# Fitting a minibinder to the sheet of YxjI

The site on YxjI from Ligilactobacillus mixes aromatic side chains with lysines and arginines along a set of β-strands and their loops. A binder has to cover the rings without stranding those charges away from water. Here a 69-residue, three-helix minibinder takes on that problem. All structures are models, and every outcome is a prediction drawn from them rather than a measurement.

Target: MIQIRKLYTRRDMFEIGTQLTFRDSDKKIIYFLSGHLGGHQGRIDLFDIQGKLLAEARQKSLGFFPKFIFLEDGHYAGSLRRYYGINHDMLFVKKLNWFIFGNLFTFNYKVFKGRDCIMKIHEVTLPDGGNYLEFEISHKEYEPLCLCIASILDYWAKMRNPSRSKQTELNNNLNVNYS

Starting binder: GVLLPADDNDEELRAALRSLSKPVASYIAQKKGKKAPPVSEKDRAFFSLFSDQALESLQAFVEAYLARQ

Each variant is compared with the parent, the best design so far. Substitutions are always in the binder, and residues numbered above 69 always belong to the target.

## D8Q+L20G

D8, in the binder's N-terminal loop, grazes target Y83, while L20 in helix 1 lies against R115. Changing both is predicted to weaken binding greatly, and the variant cannot be placed reliably. Glycine removes a nonpolar side chain and favors helices poorly, a plausible cost, though D8Q may contribute.

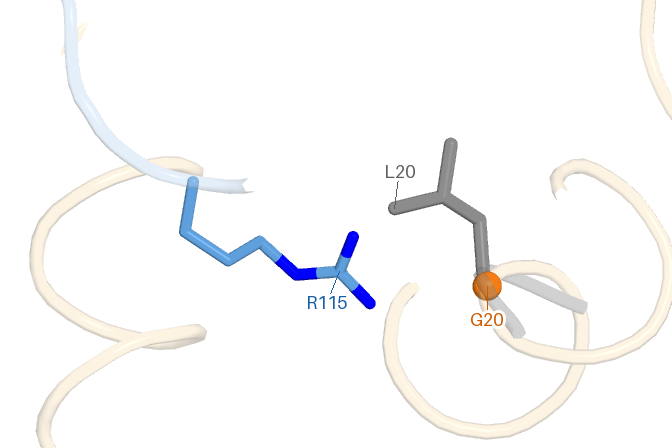
L20G beside target R115, overlaid on the parent's pose, with the old side chain gray, the new residue orange and the target blue. Each close-up shows one of several predicted models, with close polar atoms joined by dashes; some don't hold up in repeat predictions, and the text doesn't count them.

## L20G+D43E+L58Y+F61E

L20 touches R115, with which D43 in helix 2 forms a salt bridge. In helix 3, L58 meets F99, and F61 covers Y83 and M90. Predicted affinity decreases sharply, leaving no trustworthy pose. A carboxylate seems ill suited to the nonpolar spot F61 occupies, but any of these substitutions could matter.

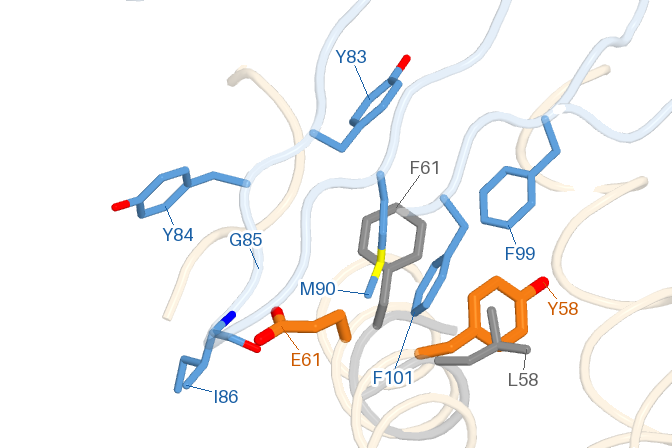
L58Y and F61E overlaid on the parent's pose, near target Y83, M90, F99 and F101.

## L4K+L13R

L4 in the N-terminal loop only brushes Y83, whereas L13 in helix 1 sits against both Y83 and F92. This variant underperforms in silico. K4 finds no lasting partner, and R13 keeps F92 but exchanges Y83 for a hydrogen bond to N97. The pose shifts and binder L3 loses its backbone hydrogen bond to Y84, suggesting that the new polar contact is poor compensation.

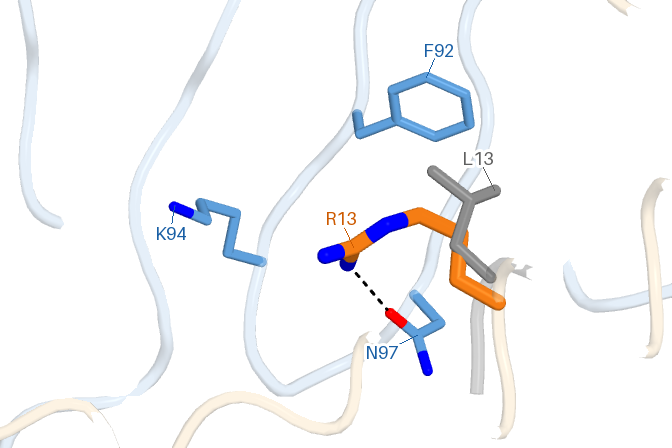
L13R with target F92, K94 and N97, the old binder overlaid on the new pose.

## D8A+E12Q+F46L+L49E

D8 is at the edge of Y83. E12 in helix 1 touches F92 and K94 and hydrogen-bonds to the K95 backbone. In helix 2, F46 meets F112 and R115, and L49 meets K110 and F112. The set is predicted to destabilize the complex severely, and no dependable pose emerges. Removing acids from a basic site while thinning the cover over F112 may explain it.

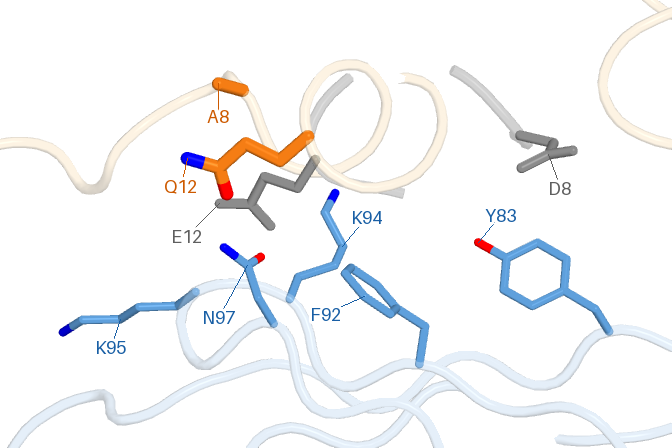
E12Q and D8A overlaid on the parent's pose, with target Y83, F92, K94, K95 and N97.

## L3I+S19I+K42R+F46R

Binder L3 pairs its backbone with Y84 and leans on that residue. S19 in helix 1 hydrogen-bonds to R115, which K42 and F46 also touch, and F46 reaches F112 as well. Predicted binding is greatly reduced, with no reliable placement. Isoleucine lacks the serine hydroxyl, and another positive charge near R115 could be repulsive.

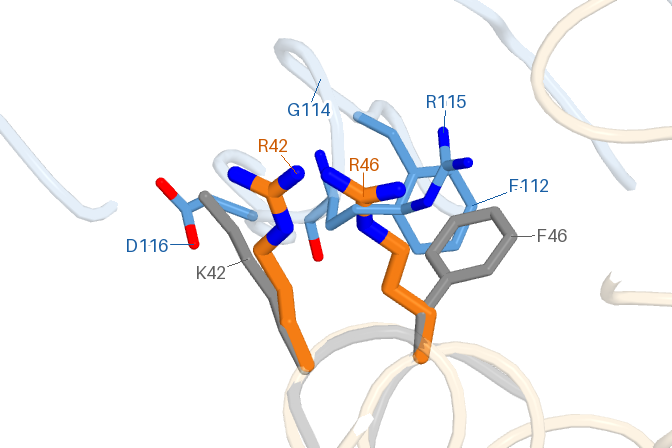
F46R and K42R overlaid on the parent's pose, around target F112, G114, R115 and D116.

## G1Q+L49Q

G1, at the binder's tip, skims I86, and L49 rests on K110 and F112. The pair is predicted to strengthen binding and becomes the parent. Q1 has no consistent partner, while Q49 keeps F112 and hydrogen-bonds to K110. Elsewhere, binder L13 and A16 reach F99, although L3 lets go of Y84. Glutamine may suit this partly polar edge, but its effect cannot be separated from G1Q or the small rearrangements.

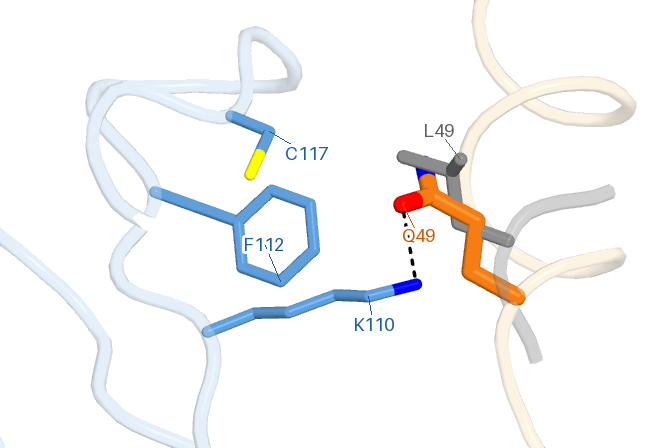
L49Q beside target K110, F112 and C117.

## L13V+K42I+F46H+F61L

In the new parent, L13 touches Y83, F92 and F99, and F61 touches Y83, Y84 and M90. K42 lies along R115 and forms a salt bridge with D116, while F46 covers F112 and R115. Predicted affinity drops steeply. The binder docks differently, with V13 and L61 now at F112, and H46 and I42 near Y84. Shrinking several nonpolar anchors together probably erodes the fit that sets its orientation.

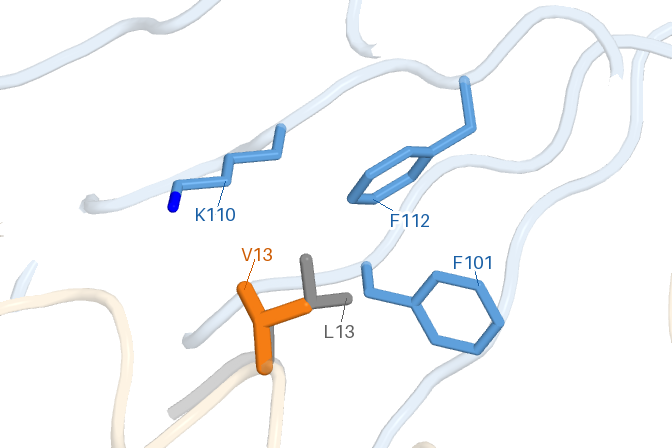
L13V with target F101, K110 and F112, the old binder overlaid on the new pose.

## L4I+D10N+A16Y+R68K

L4 grazes Y83, loop residue D10 touches K94, and A16 in helix 1 faces F92 and F99. R68, near the binder's C-terminus, has no regular partner. This combination outperforms the parent in silico and replaces it.

Y16 retains both phenylalanines and extends to G114, hydrogen-bonding to its backbone. I4 settles on Y83, N10 keeps K94, K68 stays free, and binder L3 regains Y84. Tyrosine is an attractive explanation, offering a ring to the aromatic patch and a polar tip to the loop beyond, but no variant isolates it.

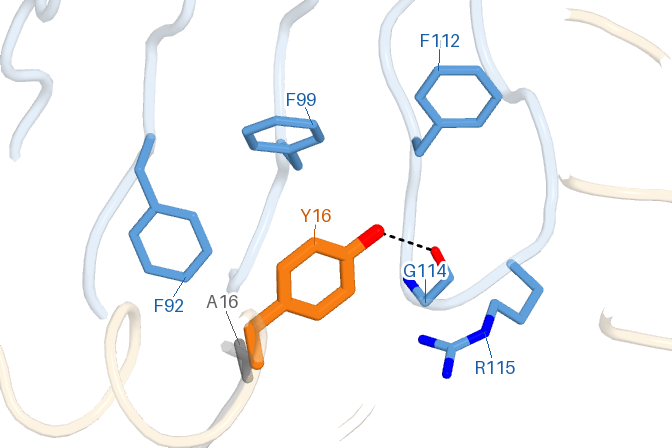
A16Y among target F92, F99, F112, G114 and R115.

## I4M+F50M+A60M+Y65V

I4 and binder Y65, in helix 3, both touch Y83. F50, in the loop before that helix, spans F101 and F112, and A60 skims I86. The variant is predicted to weaken binding substantially. M4 keeps Y83 and M50 keeps only F101, while M60 and V65 have no stable contacts. Binder D7 also loses its salt bridge to R81. The cost may be the sum of these losses.

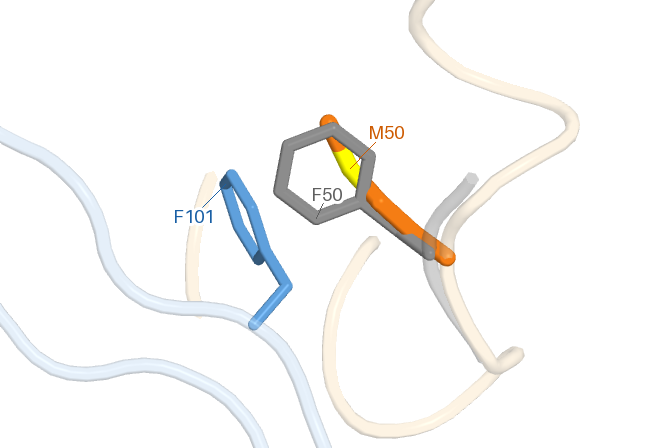
F50M beside target F101, the old binder overlaid on the new pose.

## S57M+F61R

S57 in helix 3 hydrogen-bonds to H88 and the I86 backbone, one turn from F61 on Y83 and M90. Predicted binding falls far below the parent's. In a shifted pose, M57 meets F101, R61 keeps M90 and forms a salt bridge with D89, and the binder's N-terminal loop loses its hold on Y83 and Y84. The new charge pair apparently cannot replace the serine's hydrogen bonds and the aromatic cover.

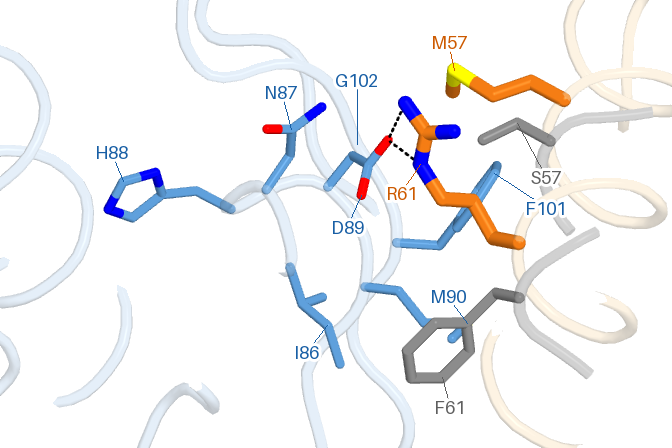
F61R and S57M with target I86, H88, D89, M90 and F101.

## L3W+L13I

L3 touches target F65 and Y84 and pairs with the Y84 backbone, while L13 lies on Y83 and F92. A large decrease in affinity is predicted. I13 keeps both partners, but W3 merely brushes Y76, and binder I4 and P5 lose contacts too. Tryptophan may be too bulky to let this loop lie along the strand, although L13I cannot be cleared.

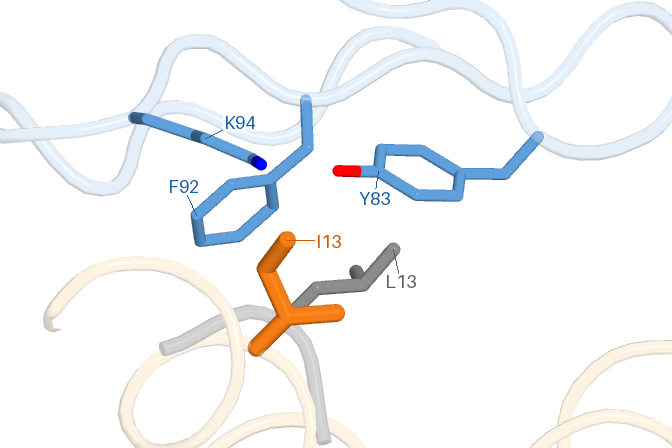
L13I with target Y83, F92 and K94.

## I4V+D43V

I4 rests on Y83, and D43 supplies the salt bridge to R115. Together the substitutions are predicted to destabilize the complex markedly. The binder adopts another pose, with V4 at H88 and the G102 backbone, and V43 at I86. Valine cannot balance the arginine's charge, which may help release the original arrangement.

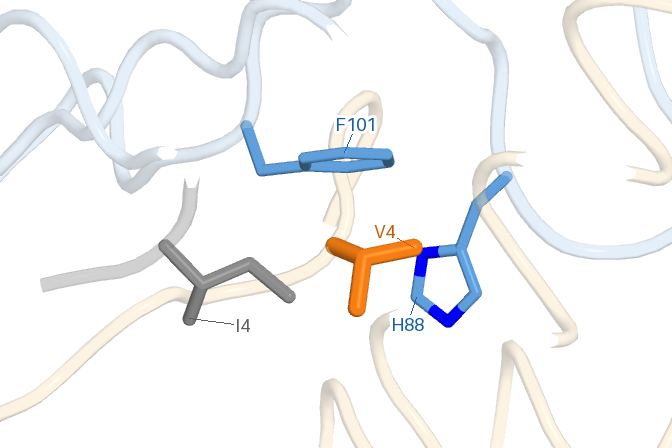
I4V with target H88 and F101, the old binder overlaid on the new pose.

## L13P+L58I

L13 contacts Y83 and F92, and L58 contacts F99 and F101. Predicted binding is reduced. P13 retains only F92 and I58 only F101, and the salt bridge from binder D7 to R81 disappears. Leucine's reach seems useful for spanning neighboring rings, and proline may also disturb helix 1.

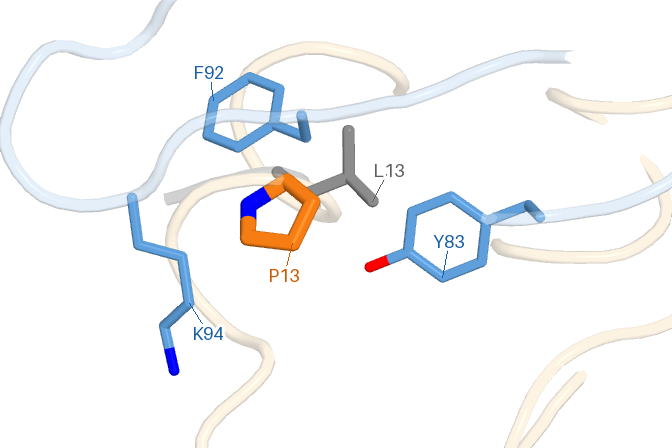
L13P with target Y83, F92 and K94.

## E12D+F46M+F50P+A60R

E12 touches F92, K94 and N97 and hydrogen-bonds to the K95 backbone. F46 covers F112 and R115, F50 spans F101 and F112, and A60 skims I86. Predicted binding is essentially unchanged, so the parent stays. D12 keeps only F92 and P50 only F101, but M46 preserves both partners and R60 lies against I86. Binder L13 and L17 also reach F99, so gains may be offsetting losses.

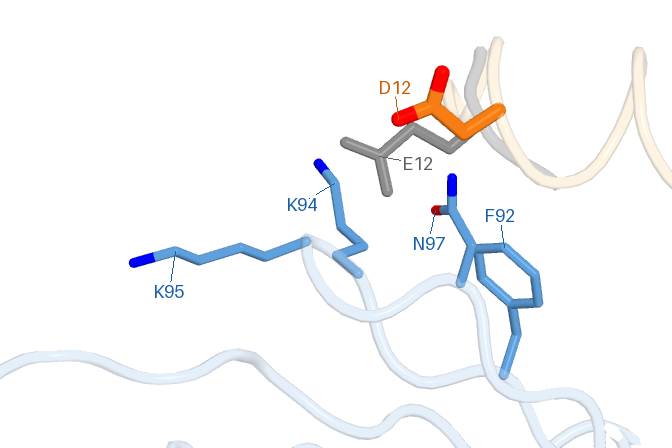
E12D near target F92, K94, K95 and N97.

## V2F+F61P

V2 in the N-terminal loop touches I86, and F61 sits on Y83 and M90. The variant underperforms by a wide margin in silico. F2 spreads over Y83, Y84, G85 and M90, while P61 keeps only M90. Binder A54, S57 and Y65 all lose contacts, consistent with proline distorting helix 3, though the incoming ring could also crowd it.

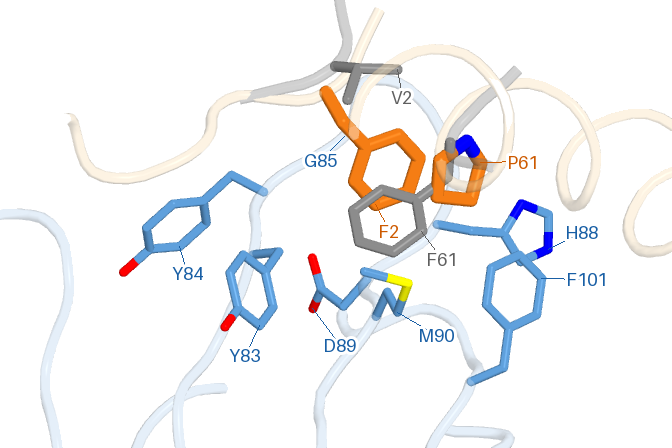
V2F and F61P around target Y83, Y84, G85, H88 and M90.

## Q1G+I4L+Q49L+Q53E

Q1 grazes Y84, G85 and I86, and I4 touches Y83. The Q49 backbone hydrogen-bonds to K110, while Q53 in helix 3 brushes N87 and H88. Predicted affinity stays about level, and the parent is kept.

G1 and L4 make only glancing contacts, L49 returns to K110 and F112, and E53 touches H88 and hydrogen-bonds to N87. Binder D8 gains a salt bridge to R81. Restoring these starting residues at little net cost suggests that Q1, I4 and Q49 are not indispensable, though E53 may be compensating.

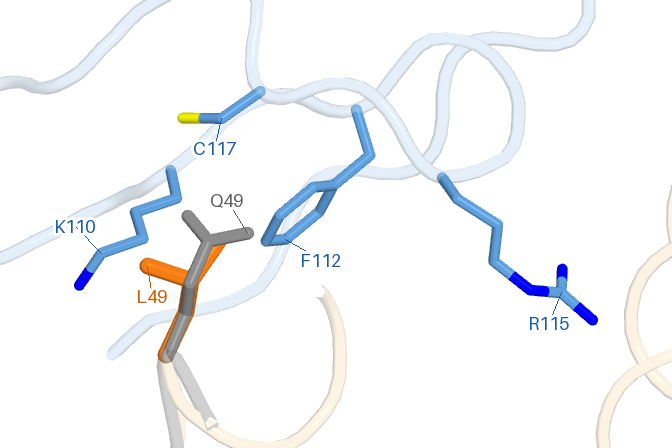
Q49L beside target K110, F112, R115 and C117.

## A15P+Q53K

A15 in helix 1 has no persistent target contact, and Q53 just reaches N87 and H88. These substitutions are predicted to weaken binding greatly. Local contacts hardly change and do not explain the result, although binder L3, I4 and P5 each lose a partner. Proline might bend helix 1 next to Y16, or the lysine might be unwelcome on a basic surface.

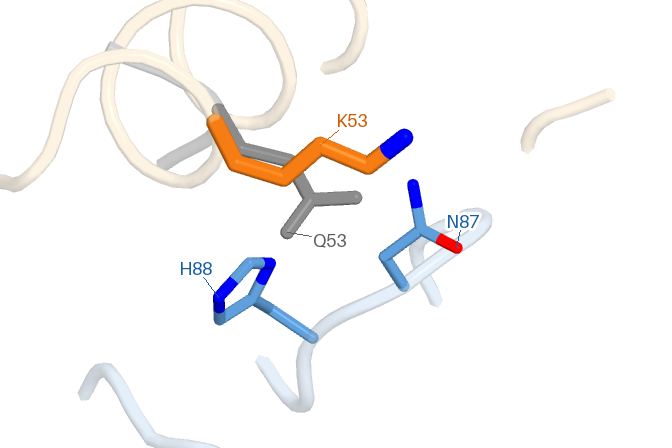
Q53K near target N87 and H88.

## The resulting design

The best design carries G1Q+L4I+D10N+A16Y+L49Q+R68K. Its predicted binding is far better than that of the starting binder, and its interface is modeled with confidence.

Final binder: QVLIPADDNNEELRAYLRSLSKPVASYIAQKKGKKAPPVSEKDRAFFSQFSDQALESLQAFVEAYLAKQ

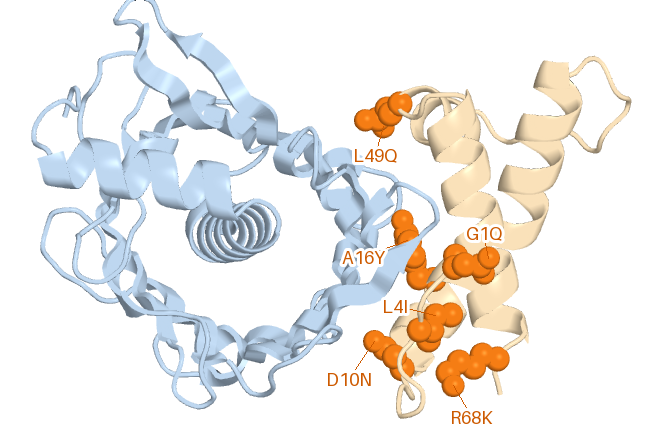
The final complex, with the target pale blue, the binder pale orange and the side chains changed from the start as orange spheres.

## What this target wants

The predictions favor broad nonpolar cover of the target's sheet: binder L13 on Y83 and F92, L58 on F99 and F101, and F61 on Y83 and M90. Every variant altering these positions has lower predicted affinity, although always alongside other substitutions. Tyrosine at binder position 16 fits between F92, F99 and the G114 backbone. Position 46 appears to need a sizeable nonpolar side chain over F112 and R115, either phenylalanine or methionine.

Around this center, the models favor matched polar partners: binder D43 and S19 for R115, D7 for R81, and the small hydroxyl of S57 for H88 and the I86 backbone. The N-terminal loop does best lying along Y83 and Y84, with leucine at position 3. Binder positions 1, 4, 12, 49, 50 and 60 show more latitude.

The predictions argue against proline or glycine within the helices, charged or smaller side chains at binder positions 13 and 61, and extra positive charge near target R115. A new hydrogen bond or salt bridge seems a poor trade when it costs the cover of the aromatic center.